User: The target is a DUF4296 domain-containing protein from a Bacteroidota bacterium: MRHNLITNVILLSLFFILYGCNSSEENLPNGILSKKEMVDIITNMQLIDAAQKEVGISGILMGKMQDTNYTLIFNKFNTDFVQFDSSLKVYSAHPKLLENIMGEVTLKLNASK

The starting binder is an antibody Fv: VH: QVQLVQSGAEVKKPGSSVKVSCKASGGTFSKFVFSWVRQAPGQGLEWMGWIFPKYGFANYAQKFQGRVIITADESSNTAYMELNSLKSEDTAVYYCAKEDLENIILAMLGDPSDSDIWGQGTMVTVSS VL: DIVLTQTPLSLPVSLGDQASISCRSSQSVSGFFGFGNVHWYLQKPGQSPKLLIYKVSNRASGVPDRFSGSGSGTDFTLKISRVEAEDLGVYFCSQRVSFSSVTFGAGTKLELK

Here is the predicted structure of the unmutated complex.
């Protein structure tokens, strides 16, 4: 459930555009992951999901592995679920910043092919 | 240091079954992924299947589908390979090998690492 | 099934010689996510195989720098710059493109002349 929520929040945030949002990263609360860190983490989350499908991991096993996958990604970037989740909530309130993050994620995913 | 110790050599008749054990010492058993690979005398290596003990998921090479059962018992830190309907062509040394689940996941992200550890092998001889 | 063809099957050498072993795959084993590609093992007499090179060119822990791997696409090579007595044995290439597709080459026996 929690893992589907993170994925769903990312997807739903892409559909919400707020009027006149010209927020910048420099106005973010302390302890929030940078835009670059968010791009890198989300890119790795999307890469592991794609890699599992490519190597033939089933949907049931893929769901069971998600906790382990994301924990390893957070560790790789010196963070944890709590910090990532808090950061995602902050960026979700800044649609321009989130759109830029997801745009860069898309560019990185296309380059990794 | 992780070590894999396999059960002793076996002599079997055609049509029977064999179950080889692979006991892990050290590390955390649920974080391992085990493979079974065999080597017929004077021949190369042949992969038989994988098991993910943490998830209870096994996958088999098509050649062995329907004849091989790979299991794991966390309470004894032991992986098992059972091969049924034995033929003389099944005479081989059977190896278990393990990797860390985390290293497999990191490899899928492009971060390769070496965590491959092999047991000593179990000779299974199938003769009439 | 992906077939790995090793050449030569027997490679007689003198100590101090260079050695080169080829592995060709029947189709590309380039790992999009690092799960595929070619790995190399050494099996000494009476011993189990030991990983030497993973993902084409990465030396496993404790493997001396006289061992090197290279290649791409379908053609892969293991080189030993100066053969030592402990290097004698059978060398196998392997590939792992999915959880149901793991194959090995037939082996190359490195032996003294």
């Amino acid at each position: 459930m929690r893992h589907n929520l993170i994925t769903n929040v990312i997807l739903l945030s892409l559909f919400f555009i707020l009027y006149g949002c010209n927020s910048s990263e420099e106005n973010l609360p302390n302890g929030i992951l940078s835009k670059k860190e968010m791009v890198d983490i989300i890119t790795n989350m999307q890469l592991i999901d794609a890699a599992q499908k490519e190597v033939g991991i089933s949907g049931i096993l893929m769901g069971k592995m998600q906790d382990t996958n994301y924990t390893l990604i957070f560790n790789k970037f010196n963070t944890d679920f709590v910090q990532f989740d808090s950061s995602l909530k902050v960026y979700s309130a800044h649609p321009k910043l989130l759109e830029n993050i997801m745009g860069e994620v898309t560019l990185k995913l296309n380059a990794s092919k | 240091q992780v070590q894999l110790v396999q059960s002793g050599a076996e002599v079997k008749k055609p049509g029977s079954s064999v179950k080889v054990s692979c006991k892990a010492s050290g590390g955390t058993f649920s974080k391992f992924v085990f493979s079974w690979v065999r080597q017929a005398p004077g021949q190369g290596l042949e992969w038989m299947g994988w098991i993910f003990p943490k998830y209870g998921f096994a996958n088999y090479a098509q050649k062995f589908q329907g004849r091989v059962i790979i299991t794991a018992d966390e309470s004894s830190n032991t992986a098992y390979m059972e091969l049924n309907s034995l033929k003389s062509e099944d005479t081989a040394v059977y190896y278990c090998a393990k990797e860390d689940l985390e290293n497999i996941i990191l490899a899928m992200l492009g971060d390769p690492s070496d965590s491959d550890i092999w047991g000593q092998g179990t000779m299974v001889t199938v003769s009439s | 099934d992906i077939v790995l063809t090793q050449t030569p099957l027997s490679l007689p050498v003198s100590l101090g010689d260079q050695a080169s072993i080829s592995c060709r795959s029947s189709q590309s084993v380039s790992g999009f996510f690092g799960f595929g590609n070619v790995h190399w093992y050494l099996q000494k007499p009476g011993q189990s195989p030991k990983l030497l090179i993973y993902k084409v060119s990465n030396r496993a822990s404790g493997v001396p720098d006289r061992f090197s791997g290279s290649g791409s696409g379908t053609d892969f090579t293991l080189k030993i710059s100066r053969v030592e007595a402990e290097d004698l044995g059978v060398y196998f290439c392997s590939q792992r493109v999915s959880f149901s597709s793991v194959t090995f080459g037939a082996g190359t026996k490195l032996e003294l002349k």

Where do they meet?

Advisor: On a mostly helical surface, where hydrophobic residues such as Ile48, Val55, Leu61 and Met65 lie alongside Lys64 and Lys76. H: and L: mark the binder's heavy and light chains, each numbered sequentially; unprefixed residues are the target's. All structures and binding effects here are predicted, not measured.

User: The first variant changes L:Phe33 to Tyr in CDR-L1 and L:Phe99 to Lys in CDR-L3. L:Phe33 touches Ala50, Ala51 and Glu54; L:Phe99 contacts Val55 and Ile57. Is the pair neutral for binding?

Advisor: No, it's predicted to be beneficial, and this becomes the current lead. L:Tyr33 shifts to Leu47, L:Lys99 only grazes Glu54, and H:Leu109 gains a backbone hydrogen bond to Lys76. These contacts don't clearly explain the gain.

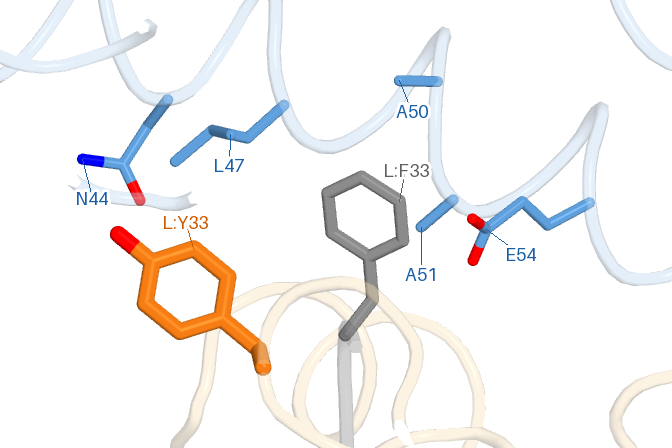
L:Phe33 to Tyr, with the old side chain gray, the new one orange, and target residues including Leu47, Ala51 and Glu54 blue. Only one of the repeated predictions is pictured each time, with dashes for its possible hydrogen bonds; only those that persist from model to model count as bonds in the text.

User: In CDR-H2, H:Phe57 rests against Leu61. Does H:Phe57 to Glu weaken the interaction?

Advisor: No, the modelled interaction tightens, so the mutation is carried forward. Glutamate keeps the Leu61 contact and forms a salt bridge with Lys64, the likely source of the improvement.

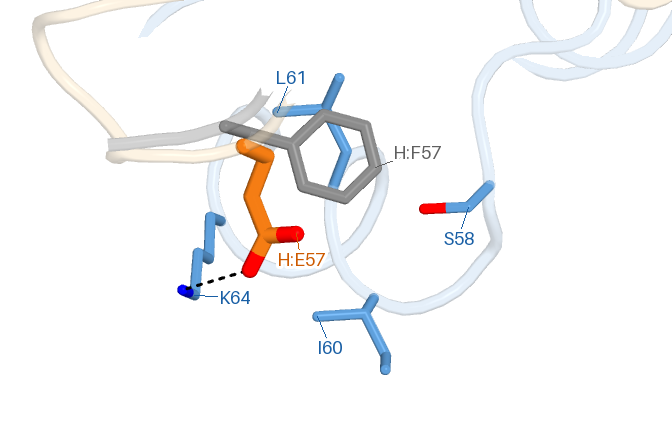
H:Phe57 to Glu beside Leu61 and Lys64.

User: Next come H:Phe52 to Tyr, H:Tyr55 to His, H:Asn59 to Tyr and H:Leu101 to Lys. H:Phe52 and H:Tyr55 cover Leu61 and Met65, H:Asn59 hydrogen-bonds to Gly56's backbone, and H:Leu101 brushes Met65. Is this a weaker binder?

Advisor: Yes, predicted to be far weaker, with no reliable binding pose. Added polarity around Leu61 and Met65 may be responsible, though no mutation is isolated.

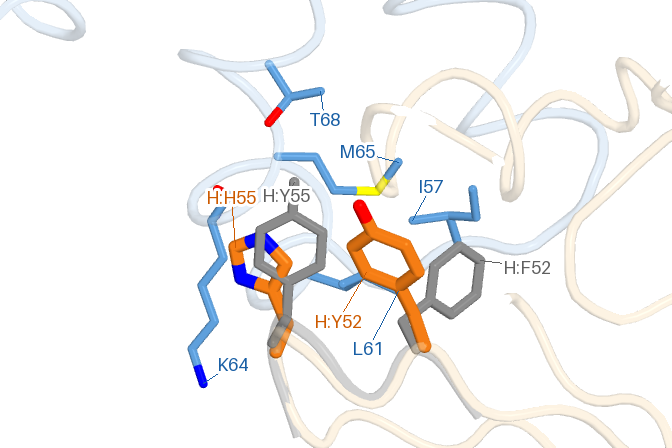
H:Tyr55 to His and H:Phe52 to Tyr near Leu61, Lys64 and Met65, overlaid on the earlier pose.

User: Take H:Leu101 to Val, H:Ile105 to Val, H:Leu109 to Glu and L:Tyr33 to Ser. In CDR-H3, H:Leu101 skims Met65, while H:Ile105 and H:Leu109 share Ile48; L:Tyr33 meets Leu47. Do these reduce the binder's hold?

Advisor: Yes, the predicted hold is greatly reduced, and the pose becomes uncertain. Shortening three side chains and putting a charge against hydrophobic residues plausibly undermines the packing.

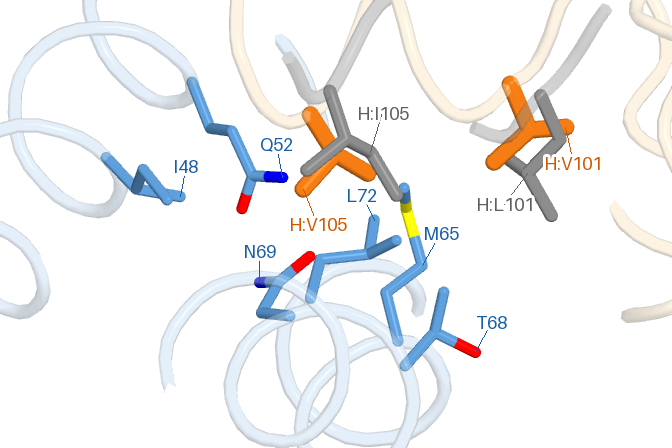
H:Ile105 to Val and H:Leu101 to Val near Ile48, Met65 and Leu72.

User: H:Tyr55 lies across Leu61, Lys64 and Met65, hydrogen-bonding to Thr68 and, through backbone, to Lys64. Would skipping H:Tyr55 to Arg mean missing a better binder?

Advisor: No, predicted binding declines sharply, leaving no dependable pose. Arginine probably covers this patch less well than a ring, and brings positive charge near Lys64.

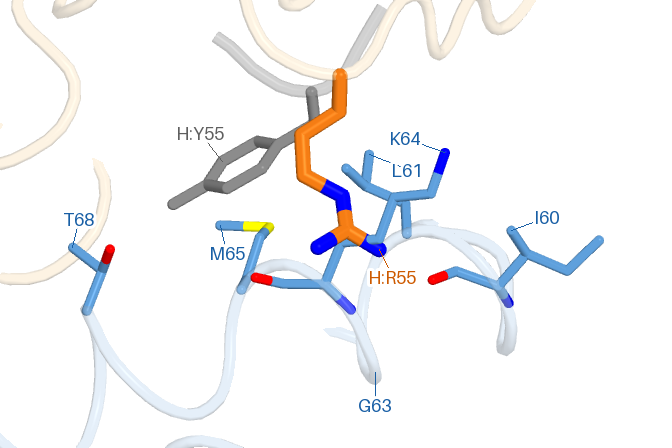
H:Tyr55 to Arg near Leu61, Lys64 and Thr68, overlaid on the earlier pose.

User: H:Leu106 just reaches Leu72, and L:Tyr33 sits against Leu47. Are H:Leu106 to Ile and L:Tyr33 to His neutral together?

Advisor: No, they're predicted to be highly detrimental. H:Ile106 makes no lasting contact, L:His33 only brushes Ala51, and L:Lys99 loses a backbone hydrogen bond with Glu54. Losing the Leu47 packing may contribute, but either mutation could be responsible.

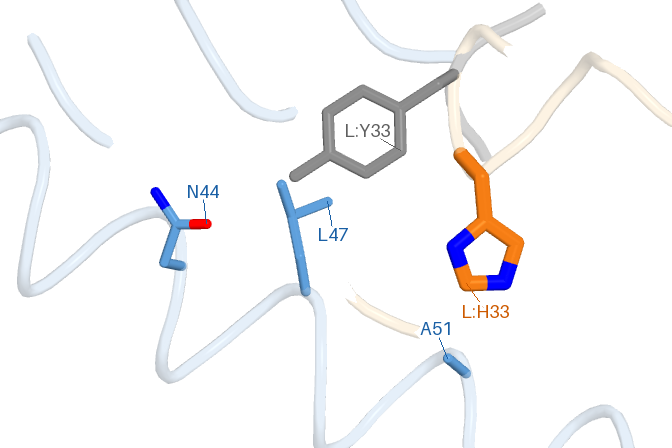
L:Tyr33 to His near Leu47 and Ala51.

User: Consider H:Tyr55 to Ala, H:Asn59 to Gly, H:Leu109 to Glu and L:Arg96 to Leu. The original residues contact the Leu61 patch, Gly56, Ile48 and Val55, respectively. Does the interaction weaken?

Advisor: Yes, it weakens severely in the prediction, with no convincing pose. Removing a ring and charging a hydrophobic contact are both plausible causes.

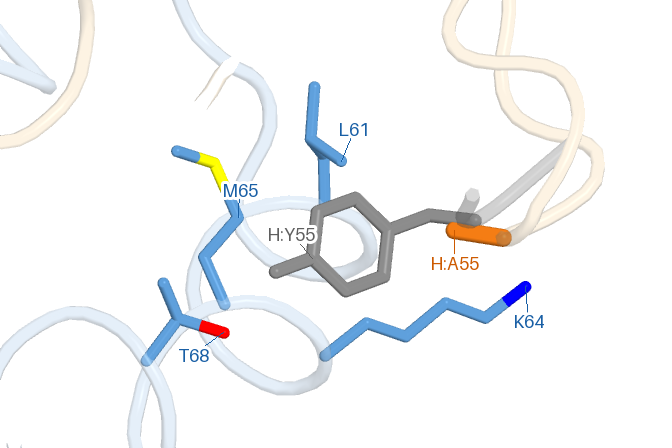
H:Tyr55 to Ala near Leu61, Lys64 and Met65, overlaid on the earlier pose.

User: What about H:Glu57 to Phe, H:Leu106 to Gly, L:Phe32 to Tyr and L:Lys99 to Val? H:Glu57 pairs with Lys64, H:Leu106 grazes Leu72, L:Phe32 touches Leu47 and Ser112, and L:Lys99 shares a backbone hydrogen bond with Glu54. Is the binder weaker?

Advisor: Yes, it's expected to be much weaker, and its placement is uncertain. Giving up the salt bridge likely costs something, and glycine may loosen CDR-H3.

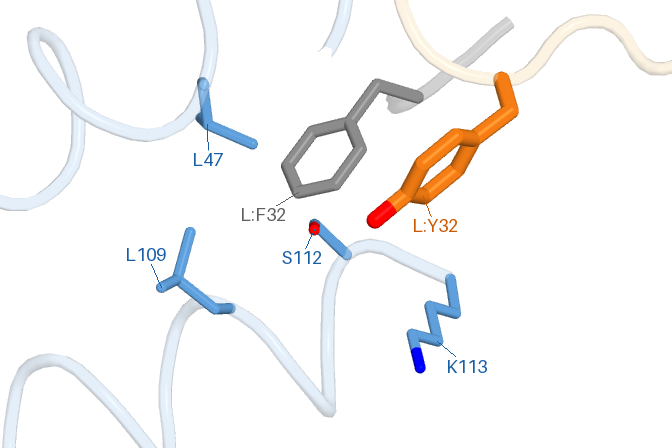
L:Phe32 to Tyr near the target's Leu47, Ser112 and Lys113.

User: Now take H:Tyr55 to Phe, L:Phe32 to Tyr, L:Val97 to Pro and L:Lys99 to Phe. H:Tyr55 covers the Leu61 patch, L:Phe32 meets Leu47 and Ser112, and L:Val97 and L:Lys99 lie by Glu54. Does the hold loosen?

Advisor: No, the predicted hold becomes firmer, and all four enter the current lead. H:Phe55 packs against Leu61, Lys64, Met65 and Thr68, without the hydrogen bond to Thr68. L:Tyr32 hydrogen-bonds to Ser112 and the backbone of Ser112 and Lys113. L:Phe99 regains its backbone bond with Val55 and covers Val55, Ile57 and Leu61, while L:Pro97 makes no persistent contact. The new bonds and hydrophobic coverage could both help; individual credit can't be assigned.

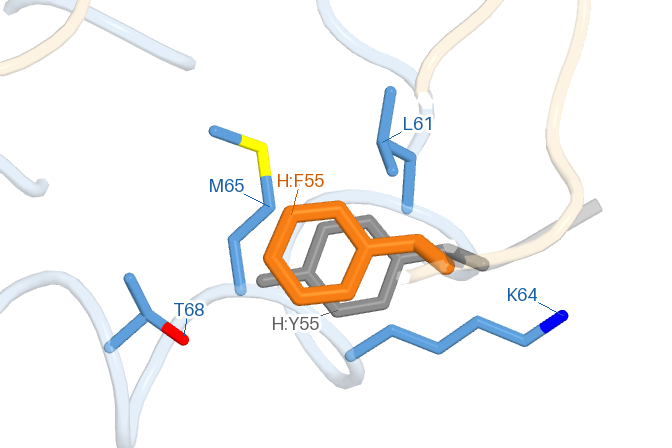
H:Tyr55 to Phe beside Leu61, Lys64, Met65 and Thr68.

User: With H:Phe55 spanning that patch, would dropping H:Phe55 to Asp mean missing a better binder?

Advisor: No, computed binding falls steeply, and no trustworthy pose emerges. Although Lys64 is nearby, a short, charged side chain probably cannot replace a ring over Leu61 and Met65.

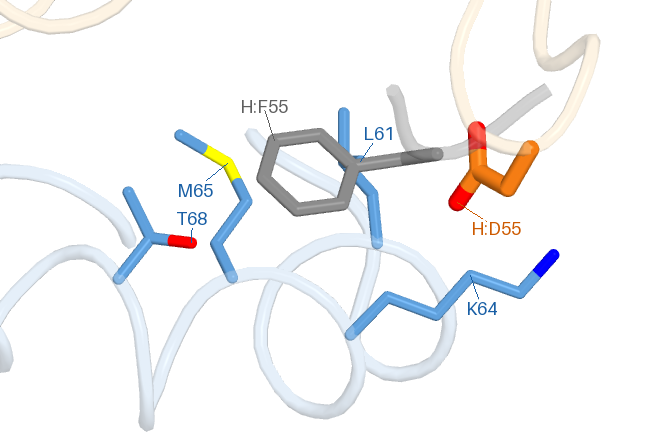
H:Phe55 to Asp near Leu61, Lys64 and Met65, overlaid on the earlier pose.

User: H:Leu109 nestles against Asn44, Leu47, Ile48 and Ile73. Is H:Leu109 to Thr neutral?

Advisor: No, it's predicted to be detrimental. Threonine keeps Asn44 and Ile48 and hydrogen-bonds to Lys76, but loses Leu47 and Ile73. L:Tyr32 also loses its bonds to the target backbone. The new polar contact apparently doesn't repay those losses.

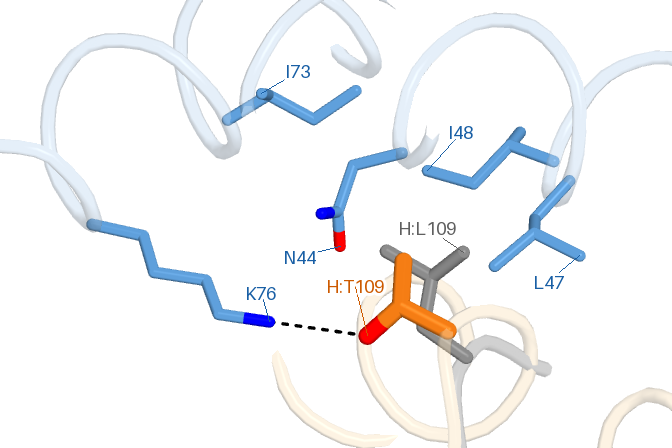
H:Leu109 to Thr among Leu47, Ile48, Ile73 and Lys76.

User: Another variant combines H:Leu109 to Tyr, H:Asp111 to Val, L:Tyr32 to Asp and L:Phe99 to Met. The current residues engage the Ile48 patch, Lys76, Ser112 and Val55, respectively. Does this weaken the interaction?

Advisor: Yes, the modelled interaction is far weaker. H:Tyr109 hydrogen-bonds to Asn44 but misses Ile73, and L:Met99 keeps Val55 and Ile57 but loses Leu61. H:Val111 and L:Asp32 make no stable contacts, so losing the Lys76 salt bridge and L:Tyr32's hydrogen bonds probably contributes.

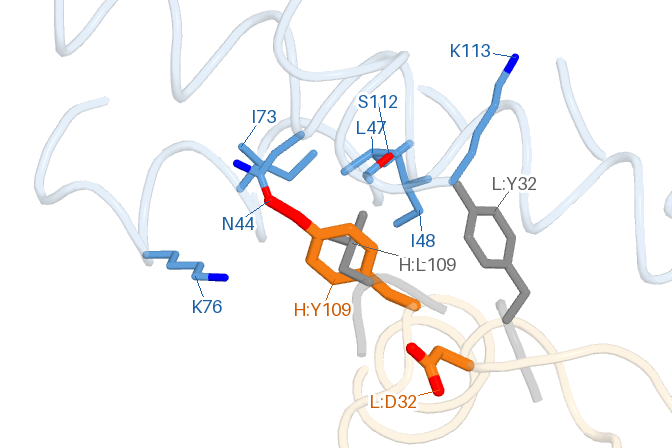
H:Leu109 to Tyr and L:Tyr32 to Asp near Asn44, Ile48, Ser112 and Lys113.

User: Take H:Phe55 to Val, H:Glu57 to Tyr, H:Leu101 to Ser and L:Tyr33 to Val. The first two contact Leu61 and Lys64, H:Leu101 skims Thr68, and L:Tyr33 now touches Ala51 and Glu54. Is this binder weaker?

Advisor: Yes, much weaker by prediction, without a credible pose. Two contacting rings and a salt bridge go at once, and any of those losses could matter.

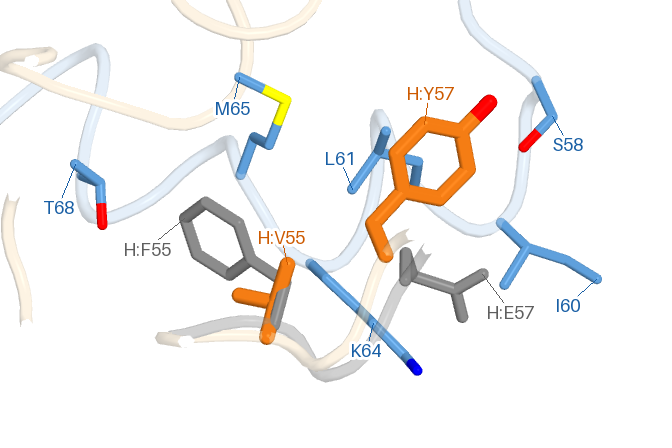
H:Glu57 to Tyr and H:Phe55 to Val near Leu61, Lys64 and Met65, overlaid on the earlier pose.

User: Consider H:Glu57 to Ile, H:Leu109 to Arg, L:Tyr33 to Phe and L:Phe99 to Ser, whose current residues contact Lys64, Ile48, Ala51 and Val55, respectively. Is the hold reduced?

Advisor: Yes, the expected hold drops greatly, and the pose is unresolved. Likely causes include the missing salt bridge and polar side chains facing hydrophobic surfaces.

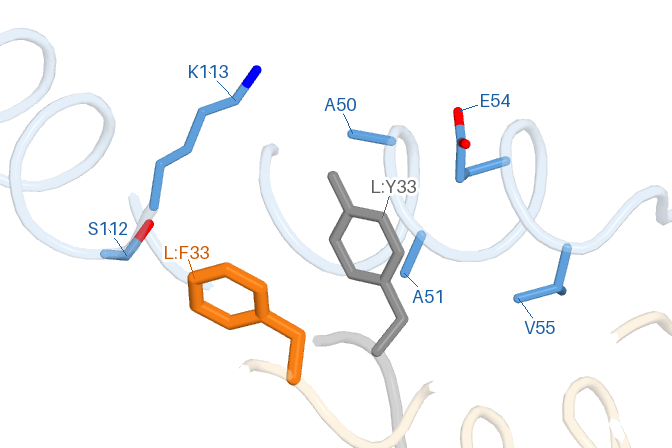
L:Tyr33 to Phe near Ala50, Ala51 and Glu54, overlaid on the earlier pose.

User: Which design comes out best?

Advisor: The ninth variant, which has a confidently modelled interface and is predicted to bind far better than the start. It differs by H:Tyr55 to Phe, H:Phe57 to Glu, L:Phe32 to Tyr, L:Phe33 to Tyr and L:Val97 to Pro.

Its sequence is: VH: QVQLVQSGAEVKKPGSSVKVSCKASGGTFSKFVFSWVRQAPGQGLEWMGWIFPKFGEANYAQKFQGRVIITADESSNTAYMELNSLKSEDTAVYYCAKEDLENIILAMLGDPSDSDIWGQGTMVTVSS VL: DIVLTQTPLSLPVSLGDQASISCRSSQSVSGYYGFGNVHWYLQKPGQSPKLLIYKVSNRASGVPDRFSGSGSGTDFTLKISRVEAEDLGVYFCSQRPSFSSVTFGAGTKLELK

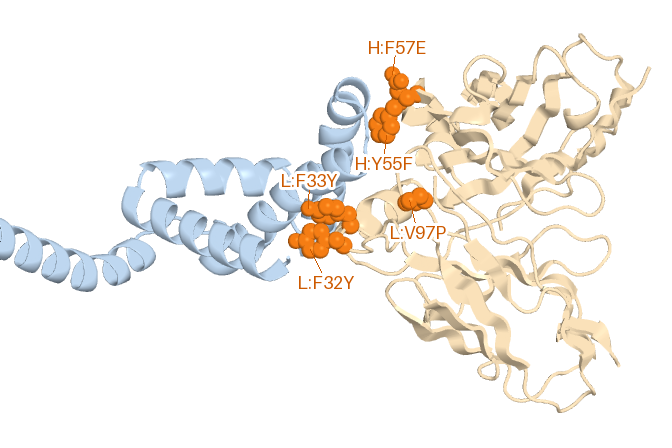
The final complex, with the target pale blue, the binder pale orange and side chains differing from the start as orange spheres.

User: So what does this target want from a binder?

Advisor: The predictions favor hydrophobic coverage flanked by acidic residues. Single mutations give the clearest evidence: an aromatic ring at H:55 over Leu61 and Met65, glutamate at H:57 for Lys64, and leucine at H:109 against Leu47, Ile48 and Ile73.

Less directly, they favor H:Ile105 and H:Met108 around Ile48, H:Asp111 opposite Lys76, L:Tyr32 hydrogen-bonding to the target's C-terminal residues, L:Tyr33 by Ala51, and L:Phe99 over Val55 and Ile57. They argue against charge at H:55, smaller or polar replacements at H:109, and giving up either salt bridge.